The starting design is a 73-residue minibinder against a Pseudomonas nucleoside hydrolase. All structures and outcomes here are computed predictions, not assay results.

Target sequence: MAAALRLNPEIAKRMTLIWIGGGSYPHCGWEYNLATDVAAARIVIEQSMIPIWQIPQNAYRQMQFSVAELQDRMRPISDFSAWIYEKFTNPPSFVDIGGAWPPGDSPTVLLSAISQESSQYKERPALRIETDGSYGEPVGDGRMVRVYEQLDARLTFEDFLSLMRIHATKG

Starting design: GKSPEEQFEELYQLKFDAMKEAGEIPENVVPVPILKERDGFLGANIVILPNVDADEDEEAVEELKEIARALFQ

The binder's first helix lays Phe8, Leu11 and Tyr12 across a largely hydrophobic target surface that includes Phe80, Trp83, Pro107 and Leu163. Its fourth strand pairs backbone to backbone with the target strand carrying Thr16 and Ile18, while its second helix covers target Ile11 and Met15. Each mutant is compared with the parent sequence, meaning the best design so far.

## Mutant 1

Ala44Ile makes predicted binding much weaker. In the parent, this loop alanine forms a backbone hydrogen bond with target Asp105. Isoleucine rests against target Ser106 instead, the binder shifts, and its Phe8 leaves target Phe80 and Ile84. The loop may have too little room for a branched side chain.

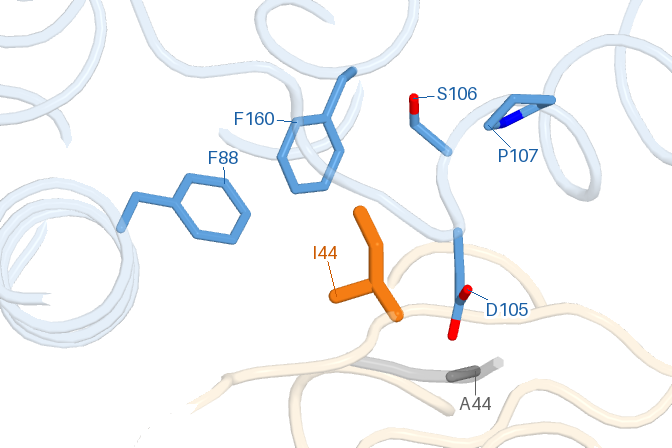
Ala44Ile near target Asp105, Ser106 and Pro107, with the old side chain gray, the new one orange and target residues blue. In every panel, a dashed line is a polar contact in that particular model; the text goes by what most predictions agree on, which may be fewer bonds.

## Mutant 2

With Tyr12Leu, Lys15Glu and Glu56Phe, the design ranks worse. Leu12 keeps target Pro107 but no longer reaches Leu111. Glu15 puts a negative charge beside target Asp159, where lysine made a salt bridge, and Phe56 gives up the salt bridge to target Arg14. Any of these losses could contribute.

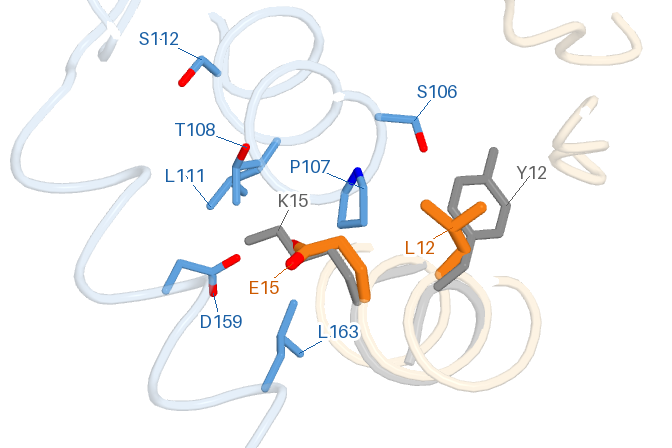
Lys15Glu and Tyr12Leu with target Pro107, Leu111, Asp159 and Leu163.

## Mutant 3

Phe8Asp ranks far worse. The parent's ring sits among target Phe80, Trp83, Ile84 and Pro107, whereas the mutant cannot be placed on the target with confidence. Replacing a large hydrophobic group with a small charged one probably removes an anchor, and a carboxylate is costly to bury.

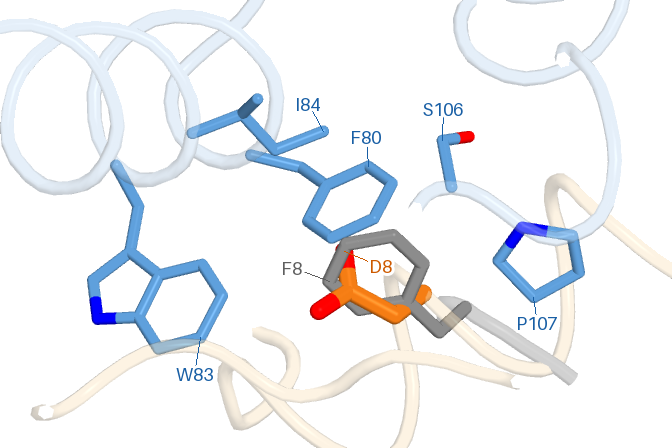
Phe8Asp, overlaid on the parent's pose, with target Phe80, Trp83, Ile84 and Pro107.

## Mutant 4

Ile48Phe leaves predicted binding about the same. Isoleucine lies against target Met15, while phenylalanine meets target Ile18, Trp53 and Leu111 and pairs its backbone with Thr16. The strand seems to resettle, trading one hydrophobic arrangement for another. The change is not kept.

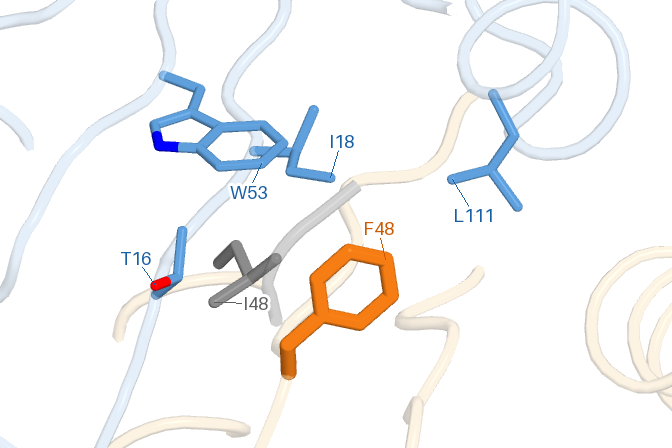
Ile48Phe with target Thr16, Ile18, Trp53 and Leu111, the parent overlaid on the mutant's pose.

## Mutant 5

Leu14Tyr, Glu24Gln and Leu49Gln together give much weaker predicted binding. Tyr14 keeps target Ile166 and reaches Leu163, but loses His167 and Lys170. Gln49 still hydrogen-bonds to target Thr16, though the backbone pairing and the packing against Ile18 are gone. Binder position 24 only grazes the target either way, so the other two changes are likelier causes.

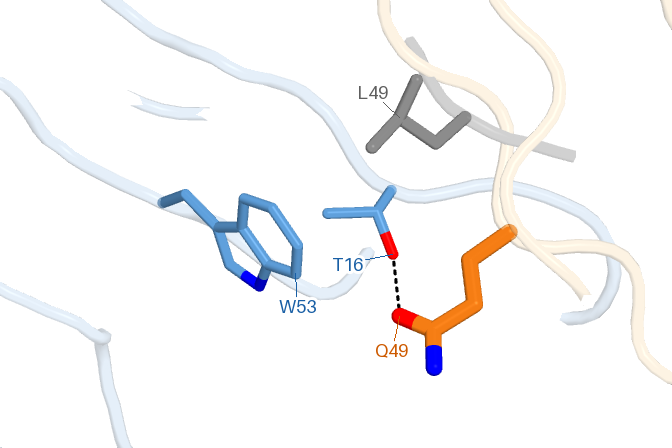
Leu49Gln with target Thr16 and Trp53, the parent overlaid on the mutant's pose.

## Mutant 6

The mutant carrying Phe8Asn, Glu24Asn and Asp39Asn ranks far worse. Asn8 merely brushes target Phe80, Asn39 loses the hydrogen bond to target Tyr32, Asn24 has no lasting contact, and the binder moves. Alongside Phe8Asp, this suggests that losing the hydrophobic ring hurts even without adding a charge, although the other changes may share the cost.

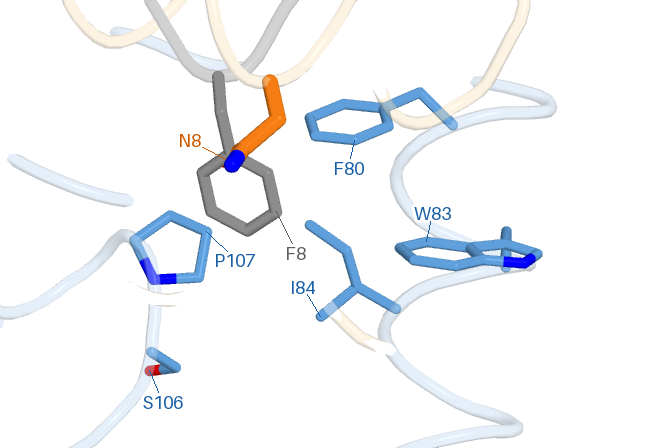
Phe8Asn with target Phe80, Trp83, Ile84 and Pro107.

## Mutant 7

Glu5Lys, Phe41Tyr and Asp53Glu make predicted binding stronger, and all three pass into the new parent sequence. The contacts do not explain the gain. Binder positions 5 and 53 have no steady target partner before or after, and Tyr41 only skims target Asp105, where phenylalanine lay against Tyr32, Pro92 and Trp101. No single change can be credited.

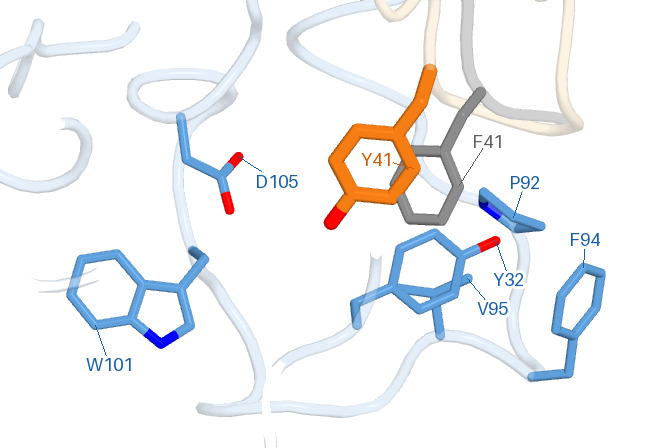
Phe41Tyr with target Tyr32, Pro92, Trp101 and Asp105.

## Mutant 8

On its own, Leu49Gln ranks worse. Leucine in this parent touches target Met15; glutamine lies against target Ile18 and pairs its backbone with Thr16. Further along, binder Asn45 loses its hydrogen bond to the backbone of target Ile20. A polar amide probably suits this hydrophobic stretch less well than leucine does.

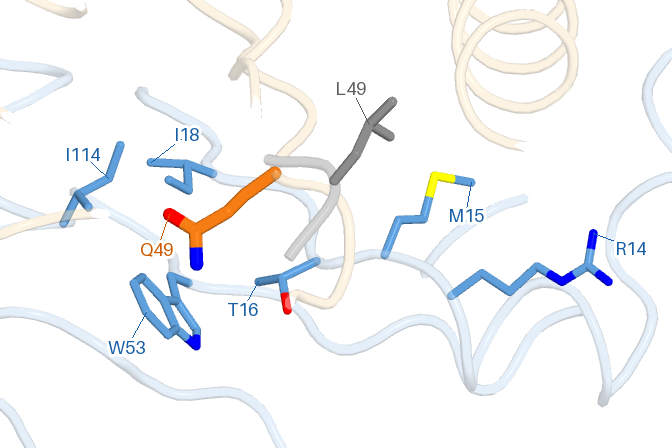
Leu49Gln with target Met15, Thr16, Ile18 and Trp53.

## Mutant 9

Predicted binding is weaker with Leu11Ile. This first-helix position keeps target Leu163 and His167 but exchanges Met164 for Phe80. The two side chains are isomers of similar hydrophobicity, so the difference probably lies in how each shape fits between the target's helices.

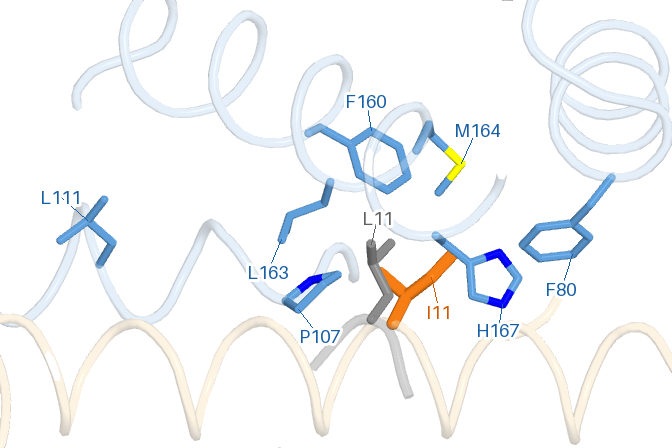
Leu11Ile with target Phe80, Leu163, Met164 and His167.

## Mutant 10

Pro4Met, Tyr41Arg and Asn51Gln rank about level with the parent and are not retained. Met4 adds target Phe80 to proline's contact with Trp83. Gln51 hydrogen-bonds through its backbone to target Arg14, which asparagine only grazed in this parent. Arg41, like the tyrosine, touches the target lightly. The added contacts bring no net gain.

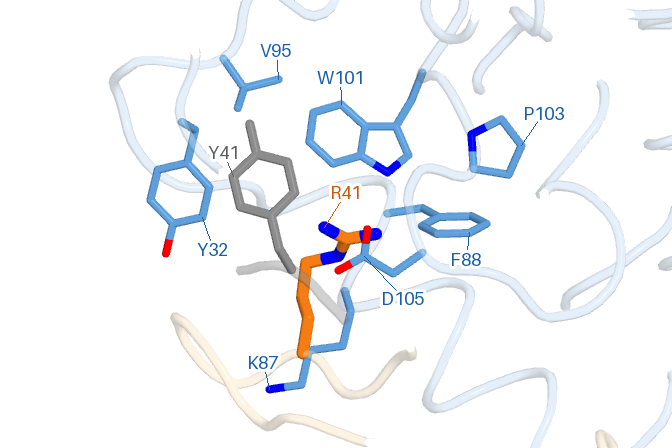
Tyr41Arg with target Lys87, Phe88, Trp101 and Asp105.

## Mutant 11

Pro50Leu strengthens predicted binding and is carried forward. Proline, in the fourth strand, hardly reaches target Arg14 and Met15, whereas leucine settles against target Ile11 and Arg14. Neighbouring binder Leu49 now meets target Ile18 and Trp53. The gain plausibly comes from added hydrophobic packing and from removing proline, whose constrained backbone and missing amide hydrogen suit a strand poorly.

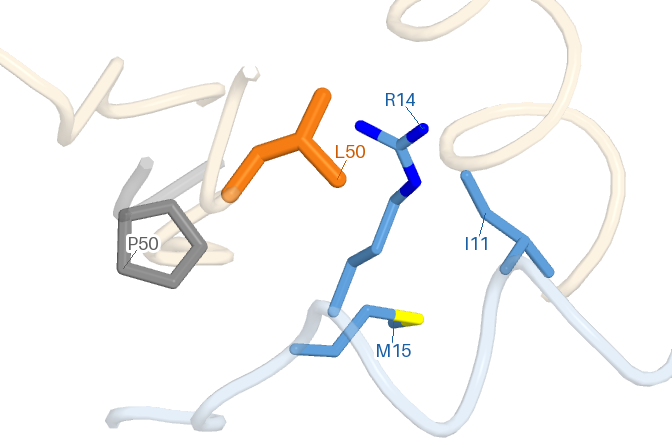
Pro50Leu with target Ile11, Arg14 and Met15, the parent overlaid on the mutant's pose.

## Mutant 12

Combining Lys2Arg, Ile46Gln and Ala68Glu gives a design that ranks worse. Arg2 gains a hydrogen bond to the backbone of target Gly171. Gln46 stays on target Leu17, and Glu68 presses against target Met15, which binder Leu71 no longer touches. Placing polar groups on these hydrophobic residues may cost more than the new bond returns.

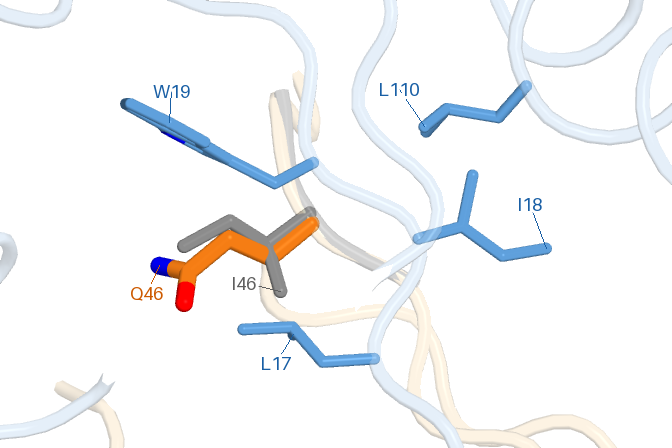
Ile46Gln with target Leu17, Ile18, Trp19 and Leu110.

## Mutant 13

Predicted binding is much weaker after Gln7Tyr, Asp39Trp and Val47Met. Tyr7 keeps glutamine's partners, target Phe80 and His167, but Trp39 loses target Tyr32 and Pro92. Met47 holds the backbone pairing with target Ile18 while its side chain leaves Leu110 for Ile18 and Thr108. The binder shifts, with its Phe8 coming off target Trp83, perhaps because the larger side chains do not all fit.

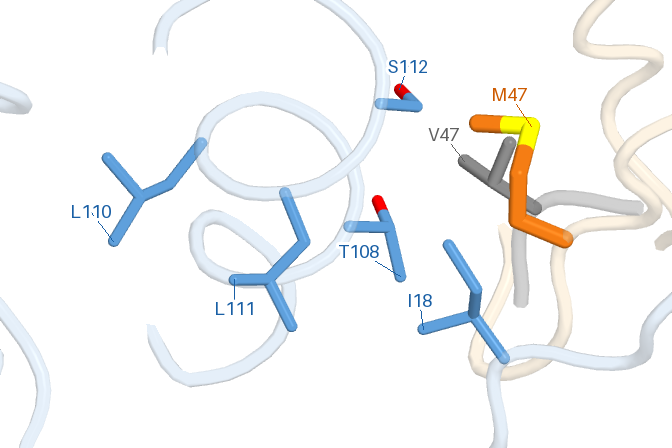
Val47Met with target Ile18, Thr108 and Leu110.

## Mutant 14

Leu14Phe, Leu42Tyr and Glu56Arg rank worse than the parent. Phe14 leaves target Ile166 and Lys170 for Phe80, Leu163 and Met164. The binder shifts, and its Gln7 and Glu10 lose target His167. Tyr42 gives up a faint contact with target Trp83, and Arg56 cannot keep the salt bridge to target Arg14. Both the ring at 14 and the charge reversal are plausible causes.

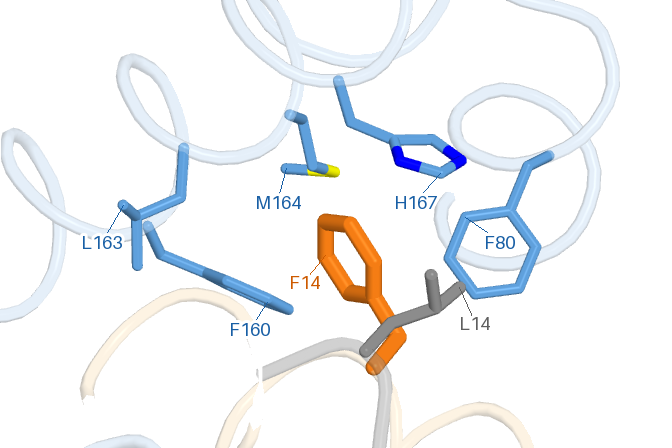
Leu14Phe with target Phe80, Leu163, Met164 and His167, the parent overlaid on the mutant's pose.

## Mutant 15

Lys15Glu, Arg38Asp and Leu49Tyr produce little change in predicted binding, so the parent stands. Glu15 keeps lysine's packing but sets a like charge beside target Asp159. Asp38 loses target Tyr32, Asn33 and the salt bridge to Asp105. Tyr49 preserves the backbone pairing and covers target Ile18, Trp53 and Ile114. Either these salt bridges matter little, or the tyrosine offsets their loss.

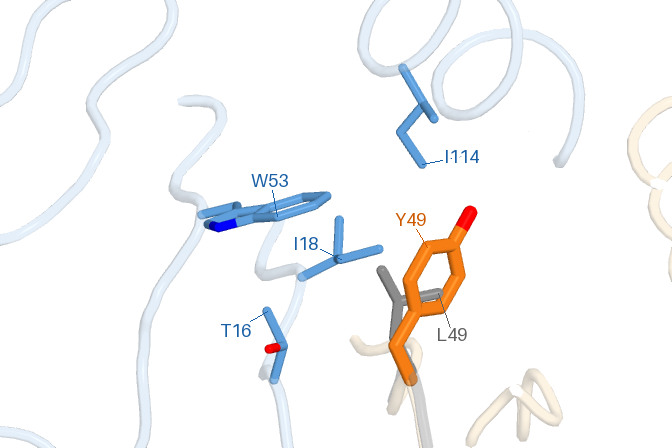
Leu49Tyr with target Thr16, Ile18, Trp53 and Ile114.

## Mutant 16

With Tyr12Lys, Leu50Lys and Leu71Ala, the design ranks far worse. Lys12 stays on target Pro107 but loses tyrosine's hydrogen bond to the Asp105 backbone. Lys50 moves from target Ile11 and Arg14 to Met15, and Ala71 no longer reaches target Ala4, Leu5 or Met15. The binder shifts, probably because hydrophobic packing is weakened at several sites at once.

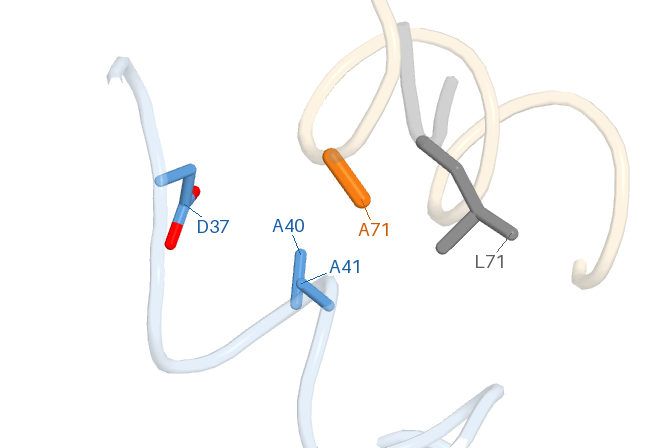
Leu71Ala with target Asp37, Ala40 and Ala41, the parent overlaid on the mutant's pose.

## Mutant 17

Leu11Val, Lys15Arg and Asn51Asp rank about the same as the parent and are not adopted. Val11 keeps leucine's partners except target Phe160. Arg15 maintains the salt bridge to target Asp159 and also reaches Thr108, while Asp51 preserves the backbone bonds to target Arg14. Since valine is tolerated in this company, branching near the backbone is unlikely to explain the Leu11Ile result by itself.

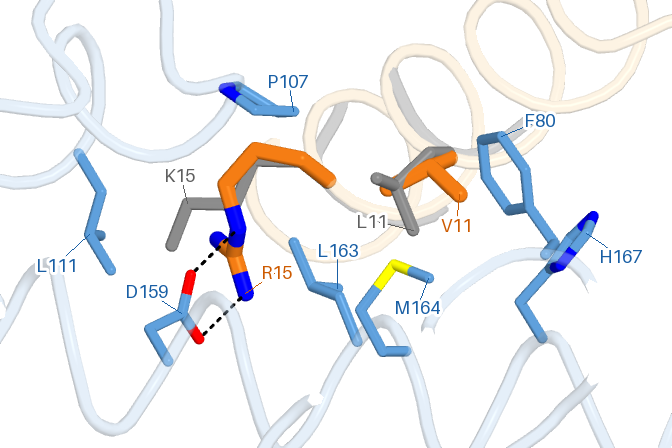
Leu11Val and Lys15Arg with target Pro107, Asp159, Leu163 and Met164.

## The final design

The best design overall is mutant 11, which carries Glu5Lys, Phe41Tyr, Pro50Leu and Asp53Glu. It ranks far better than the start, and its interface is predicted with confidence. In this model, binder Tyr41 lies against target Lys87, Phe88 and Trp101.

Final sequence: GKSPKEQFEELYQLKFDAMKEAGEIPENVVPVPILKERDGYLGANIVILLNVEADEDEEAVEELKEIARALFQ

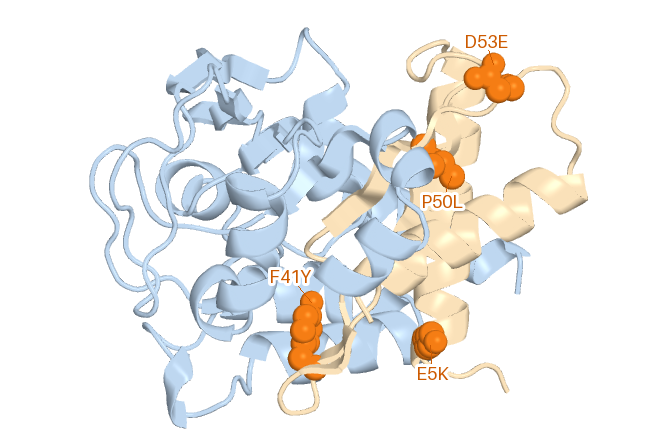
The whole final complex, with the target pale blue, the binder pale orange and side chains that differ from the start as orange spheres.

## What this target wants

The predictions favor a hydrophobic helix face combined with a paired strand. On the helix, binder position 8 calls for a large hydrophobic group, here phenylalanine, against target Phe80, Trp83 and Ile84. Leucine is preferred to isoleucine at 11, beside target Leu163 and Met164. Tyr12 and Leu14 are also worth keeping, although their replacements were only tried in combination.

Along the strand, the models favor backbone pairing with target Arg14, Thr16, Ile18 and Ile20, backed by hydrophobic side chains. Leucine beats proline at binder position 50, against target Ile11. Position 49 suits leucine, and perhaps tyrosine, better than glutamine, and 48 accepts isoleucine or phenylalanine. On the second helix, binder Leu71 covers target Leu5 and Met15.

The evidence on charge is less firm. Mutants that give up the salt bridge from binder Glu56 to target Arg14 rank worse, but always carry other changes, and those from binder Lys15 and Arg38 can be lost together at no net cost in one combination. The clearest things to avoid, by these predictions, are small polar residues at binder position 8, a bulky branched residue in place of Ala44, and polar side chains on the strand's hydrophobic contacts.